The binder covers a mostly helical surface on a GGDEF domain-containing protein from Streptomycetaceae. This surface offers an exposed tyrosine, an acidic patch and a largely hydrophobic pocket, with basic residues along its edge.

Target sequence: MDLPLIATALPALGWAIHGGVLARRLAEARRDPLTGLHTRAGWTTRAERILSTSPAALVLLVDLDDFKAINDTHGHAAGDAVLVATADRLSAWCGRTGIPARLGGDEFTAITRHTLDTDALRVALNQPVDHAGTRIPVGASVGVCHRTDLPLPSLTDALSAADAAMYRAKGHGRRNTHHR

The starting design, a 65-residue minibinder with two helices: VPPALFVVLNVARAARRVRRVLRERRADGRDGEDGRRRDARDAAKYLRRRVSLSLWKVEIRLRRR

Structure prediction before any mutation:
Amino acid sequence: MDLPLIATALPALGWAIHGGVLARRLAEARRDPLTGLHTRAGWTTRAERILSTSPAALVLLVDLDDFKAINDTHGHAAGDAVLVATADRLSAWCGRTGIPARLGGDEFTAITRHTLDTDALRVALNQPVDHAGTRIPVGASVGVCHRTDLPLPSLTDALSAADAAMYRAKGHGRRNTHHR
Amino acid sequence: VPPALFVVLNVARAARRVRRVLRERRADGRDGEDGRRRDARDAAKYLRRRVSLSLWKVEIRLRRR
């Protein structure tokens, strides 16, 4: 009689303990160890909530121009300093109204509850980074999606729209520079 | 729509956008070899991110079911 209960209770207890250990490890994996920003996993649930509840939300993608060249020229320690500076600049711009994340490599995202000055962000992200007595030039590309431009509050649709905007803007900037 | 097909269709749409953007850049003037390399790098980043975003959307849909 008690054997069926014991046979069920032991696996269930093992599952609960294993689930608790996994939950703690997943929470730790939700933060990027270099920059302290949320990872994709740590950011997604919060961002979906903000997008669905904030009609003036912005969703952004950021990538660094020629980041591989920074690593190749200045070494990986300098590249890491550029990533940390980028994360700090994005966080400062977000302030209390937004949540930044690092998606991996030189790619970042953010969501804000209110429209913010995205030109100010572009200026801040394109400042040089000082590392080990060297001033490293930094280029960053920013794509923006306004929640108001989405038919539905789909986070991945917002990110796709921001990505497409960023891709088109890269071509426009170079083309305009060449013509002028 | 099966998850694999959803990803393929989204990547195909992104590939058409890449072709359109590259055609527009050629029509606006001559890019040197360095310009073409940057264009290829930008397109590759965009396509890789489109795959990642499509997989991300599939992951969200499967979790909510």
């Amino acid at each position: 009689m008690d054997l069926p209960l014991i046979a069920t209770a032991l696996p269930a207890l093992g599952w609960a303990i294993h689930g608790g250990v996994l939950a703690r490890r997943l929470a730790e994996a939700r933060r990027d160890p270099l920059t302290g920003l949320h990872t994709r996993a740590g950011w997604t649930t919060r961002a979906e909530r903000i997008l669905s509840t904030s009609p003036a939300a912005l969703v952004l993608l950021v990538d660094l121009d020629d980041f591989k060249a920074i690593n190749d020229t200045h070494g990986h320690a300098a590249g890491d300093a550029v990533l940390v500076a980028t994360a700090d600049r994005l966080s400062a711009w977000c302030g209390r109204t937004g949540i930044p994340a690092r998606l991996g490599g030189d790619e970042f995202t953010a969501i804000t509850r209110h429209t913010l000055d995205t030109d100010a962000l572009r200026v801040a992200l394109n400042q040089p980074v000082d590392h080990a007595g060297t001033r490293i030039p930094v280029g960053a590309s920013v794509g923006v999606c306004h929640r108001t431009d989405l038919p539905l509050p789909s986070l991945t649709d917002a990110l796709s729209a921001a990505d497409a905007a960023m891709y088109r803007a890269k071509g426009h900037g170079r083309r305009n520079t060449h013509h002028r | 729509v099966p998850p694999a097909l959803f990803v393929v269709l989204n990547v195909a749409r992104a590939a058409r956008r890449v072709r359109r953007v590259l055609r527009e850049r050629r029509a606006d003037g001559r890019d040197g070899e360095d310009g073409r390399r940057r264009d290829a790098r930008d397109a590759a980043k965009y396509l890789r991110r489109r795959v990642s975003l499509s997989l991300w959307k599939v992951e969200i849909r499967l979790r909510r079911r």

All structures here are models, so every effect on binding is a prediction rather than a measurement. Each round mutates the parent sequence, the best binder so far, and is judged against it.

## Round 1: R38K and K45F

Binder R38 lies against target R174. K45 forms salt bridges with target D63 and D106 and a hydrogen bond to the L64 backbone. Predicted binding is greatly reduced, and the binder cannot be placed reliably. Phenylalanine probably suits the acidic patch poorly, although R38K may contribute.

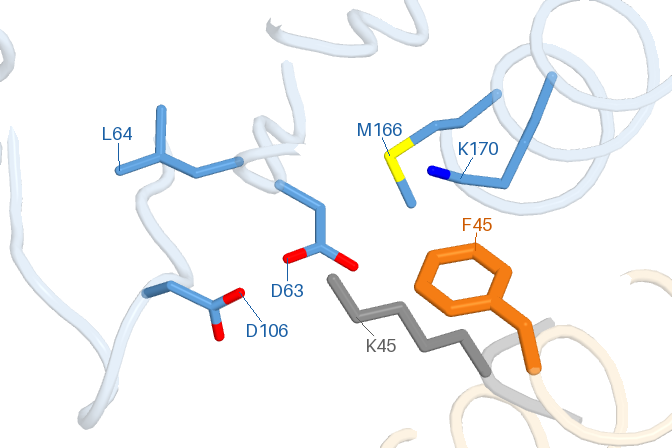
K45F, with the old side chain gray, the new one orange, and target D63, L64, D106, M166 and K170 blue. Only one of the repeated predictions is pictured each time, with dashes for its possible hydrogen bonds; a bond that most other predictions lack is treated as absent in the text.

## Round 2: L22M and R25Q

Binder L22 grazes target Y167, while R25 rests on target G171 near R174. The variant is predicted to bind worse. M22 has no stable contact, Q25 only brushes Y167, and binder V18 and D42 lose their packing on that ring, which may explain the decline.

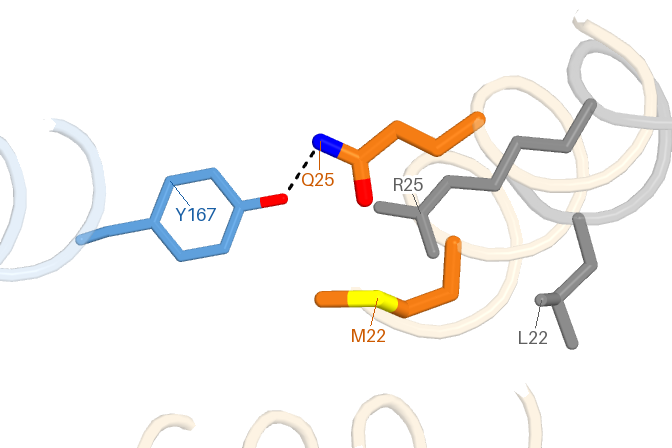
R25Q and L22M near target Y167, with the old binder overlaid on the new pose.

## Round 3: R38E and L53I

Binder R38 sits beside the like-charged target R174, and L53 contacts target L159 and S160. The pair is predicted to be beneficial and enters the parent sequence. E38 lightly touches R174, while I53 meets target T156, L159 and D163. Less charge repulsion or a better fit of the branched side chain could be responsible.

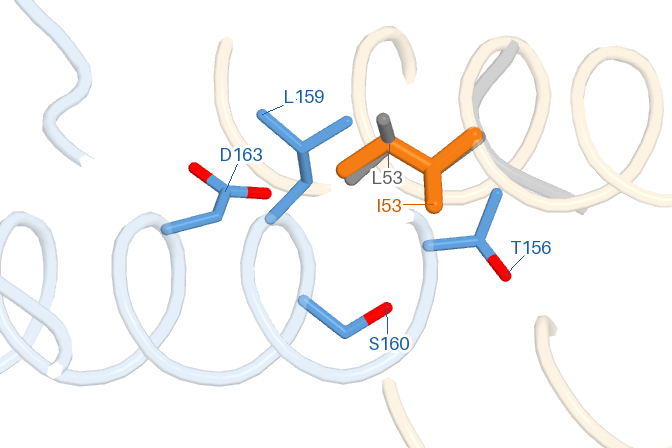
L53I with target T156, L159, S160 and D163.

## Round 4: Y46H and R50L

Binder Y46 lies across target D163, A164 and Y167, and R50 hydrogen-bonds to the side chain and backbone of target S160. Predicted binding is reduced. H46 gains a hydrogen bond to D163 but leaves A164, and L50 only skims S160 and D163. The smaller ring and leucine's lack of hydrogen-bonding groups are both plausible causes.

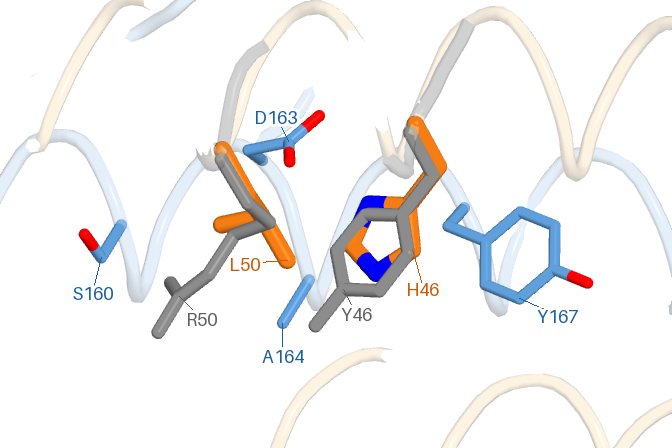
Y46H and R50L with target S160, D163, A164 and Y167, the old binder overlaid on the new pose.

## Round 5: V18I and D42E

Binder V18 and D42 both touch target Y167, and D42 also contacts target K170 and pairs with R174. These mutations are predicted to be strongly deleterious. No dependable binding mode emerges. Each adds just one carbon, so the fit around Y167 may be tight, though neither is isolated here.

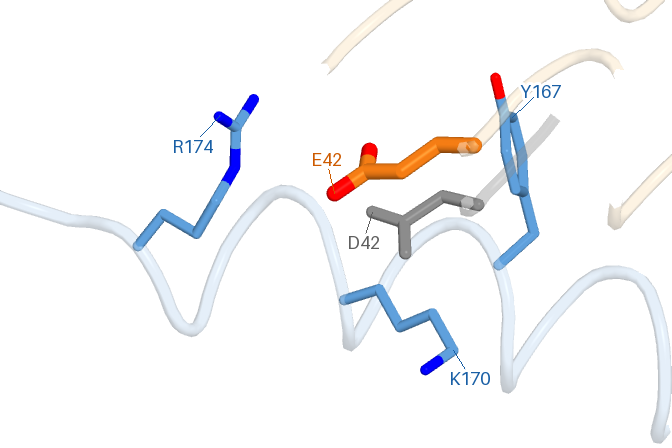
D42E with target Y167, K170 and R174.

## Round 6: V21L and R30Y

Binder V21 rests on target Y167, whereas R30, in the binder's loop, has no lasting contact. The variant is predicted to bind far worse, and its placement becomes uncertain. Leucine may crowd Y167, but an effect of the loop mutation cannot be excluded.

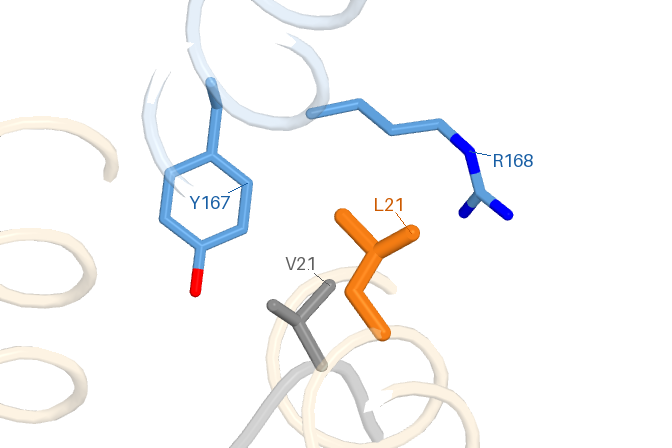
V21L with target Y167 and R168.

## Round 7: V18S and R49N

Binder V18 contacts target Y167, and R49 forms salt bridges with target D63, E107 and D163. Predicted binding is sharply reduced, with no convincing complex. Serine offers little nonpolar surface, and asparagine lacks arginine's reach and charge, so either could remove an anchor.

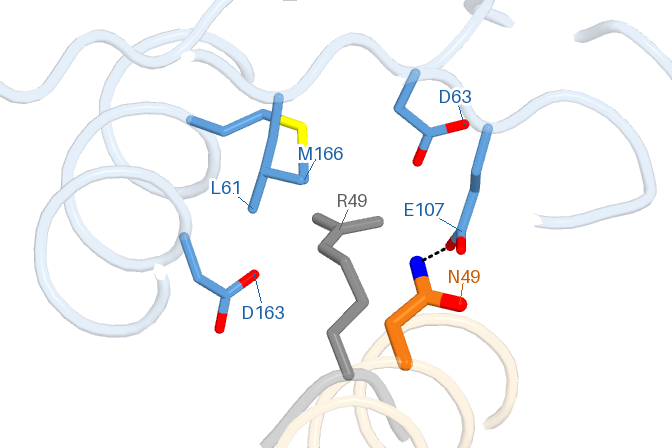
R49N with target L61, D63, E107, D163 and M166.

## Round 8: E38H and W56P

Binder E38 grazes target R174. W56 fills the pocket formed by target R40, W43, T44, L103, T156 and L159, hydrogen-bonding to T44. The variant is far inferior by the score and finds no reliable position. Proline likely both empties the pocket and disrupts the helix, although the share of E38H is unknown.

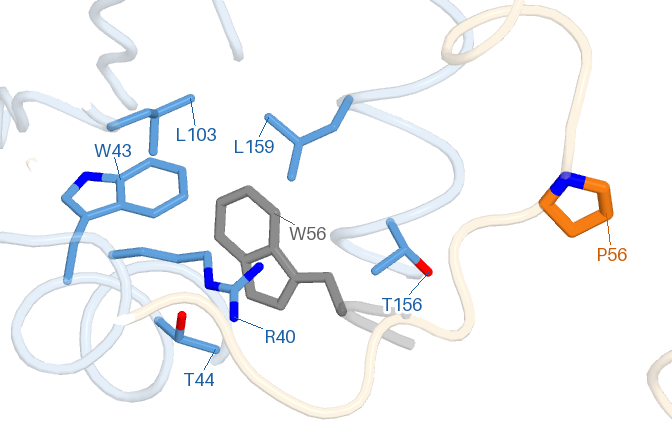
W56P overlaid on the parent's pose, with target R40, W43, T44, L103, T156 and L159.

## Round 9: V21H and I60Y

Binder V21 touches target Y167, and I60 lies against target T44 and E48. Together the mutations are predicted to be deleterious. H21 contacts target Y167 and R168, Y60 keeps only E48, and binder W56 loses its hydrogen bond to T44. The bulkier rings may fit less well at either site.

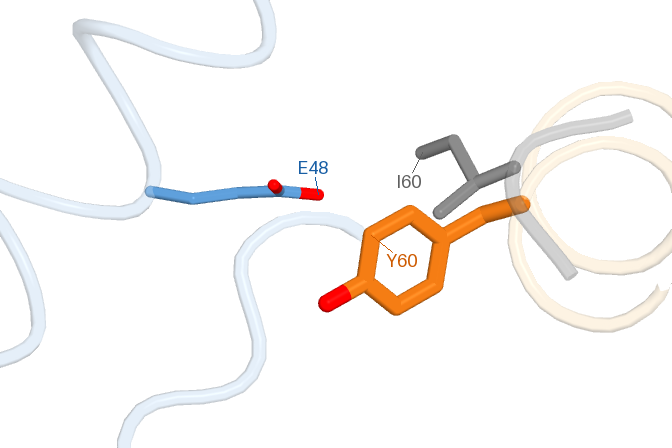
I60Y beside target E48, with the old binder overlaid on the new pose.

## Round 10: E33P and G35A

Binder E33 and G35, early in the second helix, have no consistent contact with the target. Predicted binding is improved, and both mutations are carried forward. The new residues also stay clear of the target, so contacts do not explain the gain. Proline near a helix start and alanine in place of flexible glycine might stabilize the fold.

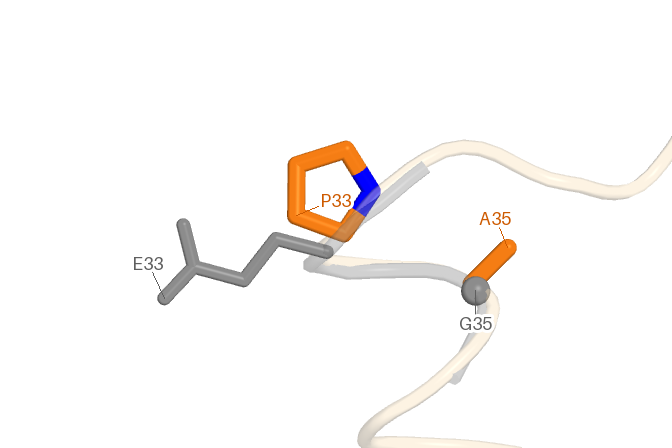
E33P and G35A, with no target residue close enough to draw.

## Round 11: R30A and E59R

Binder R30 now lies near target R174, and E59 forms a salt bridge with target R40. The variant is predicted to bind worse. Neither new residue holds a contact, and binder D42 loses its bridge to R174. Reversing the charge opposite R40 is a likely cause, though the loop may also matter.

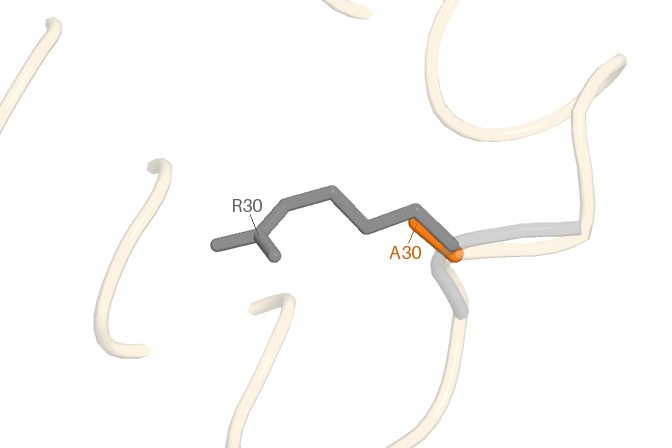
R30A, with the old binder overlaid on the new pose and no target residue close enough to draw.

## Round 12: Y46F and I53V

Binder Y46 contacts target D163, A164 and Y167, while I53 meets target T156, L159 and D163. The pair is predicted to be strongly deleterious. F46 keeps the same partners, but V53 scarcely reaches the surface. Binder R50 loses its bond to the target S160 backbone, and binder W56 leaves T156. Looser packing from the shorter valine is plausible, but the missing hydroxyl may also count.

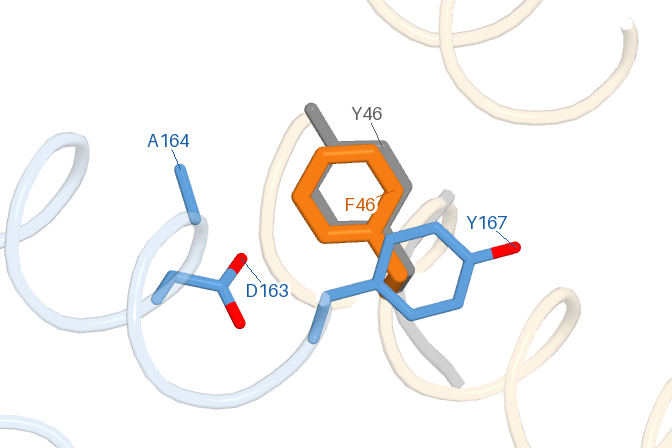
Y46F with target D163, A164 and Y167, the old binder overlaid on the new pose.

## Round 13: E38R and D42E

Binder E38 and D42 both form salt bridges with target R174, and D42 also touches target Y167 and K170. Predicted binding is essentially unchanged, and the parent sequence stays. R38 has no stable partner, and E42 keeps only K170. The bridges therefore seem dispensable here. The result also hints that V18I was the costlier mutation in round 5, although that parent differed.

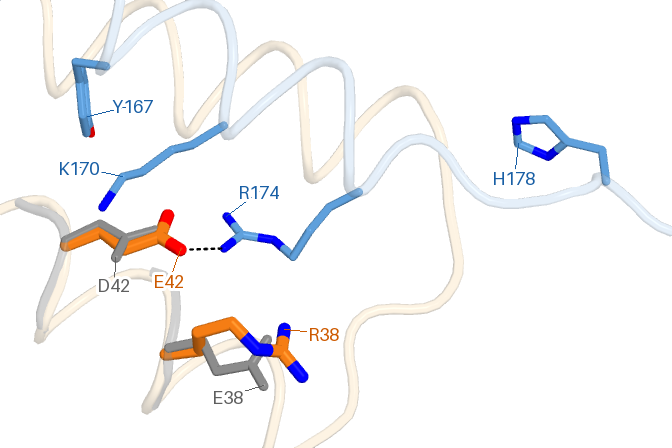
D42E and E38R with target Y167, K170, R174 and H178.

## Round 14: R17L and R50Q

Binder R17 touches target A164 near the like-charged R168, and R50 hydrogen-bonds to target S160. Predicted binding is greatly improved, and both mutations join the parent sequence. L17 nestles against target A164, Y167 and R168. Q50 keeps the S160 bonds and adds one to target D163. Replacing repulsion with nonpolar packing, extending the hydrogen bonding, or both could account for the gain.

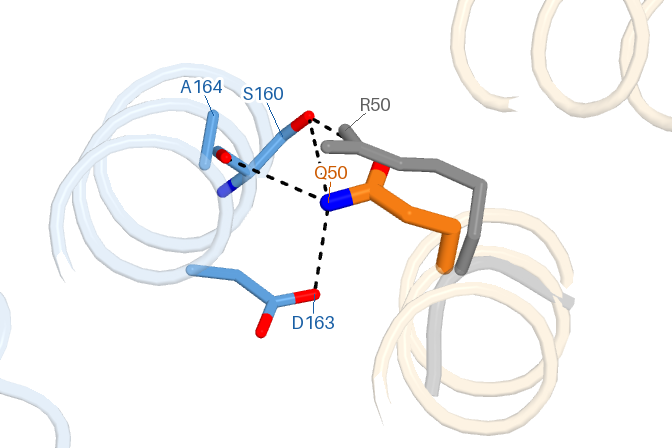
R50Q with target S160, D163 and A164.

## Round 15: E24Q and I60L

Binder E24 has no persistent contact in this parent, and I60 touches target T44 and E48. The pair is predicted to be about neutral and is not kept. Q24 remains free, L60 contacts only T44, and binder W56 loses its hydrogen bond to T44. Losing that bond alone is thus unlikely to explain round 9.

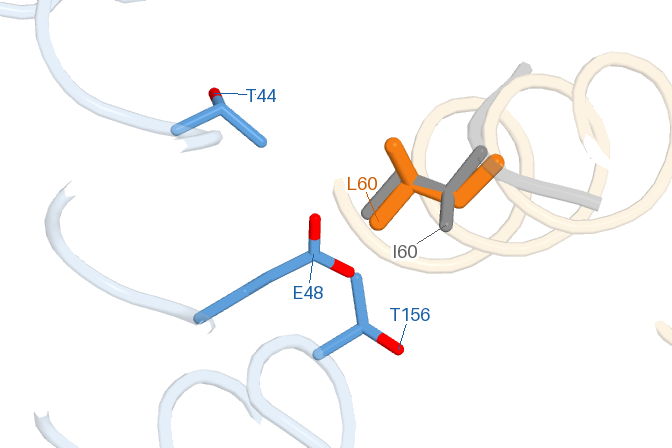
I60L with target T44, E48 and T156.

## Round 16: E38L and K57L

Binder E38 pairs with target R174, while K57 rests on target T156 and forms a salt bridge with D157. The variant is predicted to bind much worse. L57 still touches T156, but both bridges vanish and binder W56 loses its T156 contact. A new bridge joins binder R63 to target E28. Since round 13 tolerated losing E38, K57L is the likelier cause.

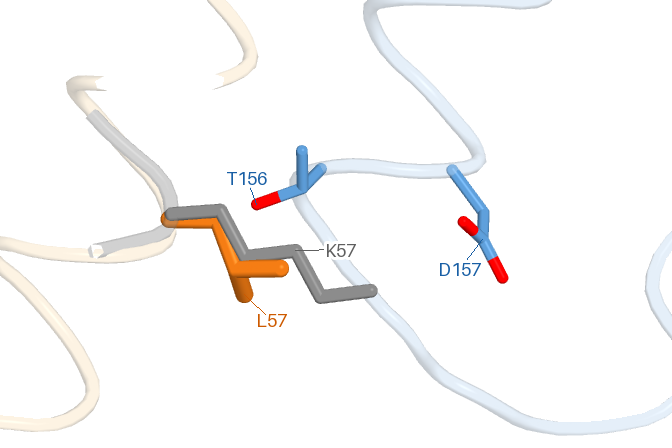
K57L with target T156 and D157.

## The resulting design

The best design comes from round 14 and carries R17L, E33P, G35A, R38E, R50Q and L53I. It is predicted to bind far better than the start, with a confidently modelled interface.

Final sequence: VPPALFVVLNVARAARLVRRVLRERRADGRDGPDARREDARDAAKYLRRQVSISLWKVEIRLRRR

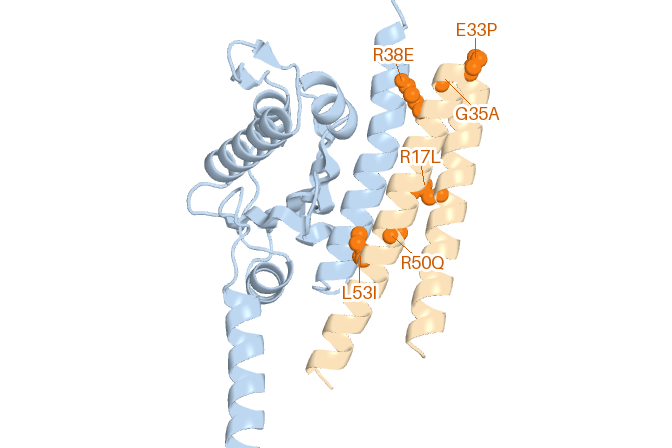
The final complex, with the target pale blue, the binder pale orange and the mutated side chains as orange spheres.

## What this target wants

Because mutations come in pairs, preferences at single positions are inferences. The predictions favor a second binder helix with positive K45 and R49 facing the acidic patch of target D63, D106, E107 and D163. They also favor a large aromatic W56 in the pocket, followed by K57 and E59 opposite target D157 and R40. Along the target helix spanning T156 to Y167, the preferred binder residues are tyrosine at 46, a hydrogen-bonding glutamine at 50 and isoleucine at 53.

On the first helix, the models favor nonpolar L17 and compact V18 and V21 around target Y167. Binder P33 and A35 may help indirectly. The salt bridges to target R174 appear optional, and binder position 60 seems to accept isoleucine or leucine. The predictions argue against enlarging either valine, shortening I53, putting proline at 56, or removing the charges at binder positions 45, 49, 57 and 59.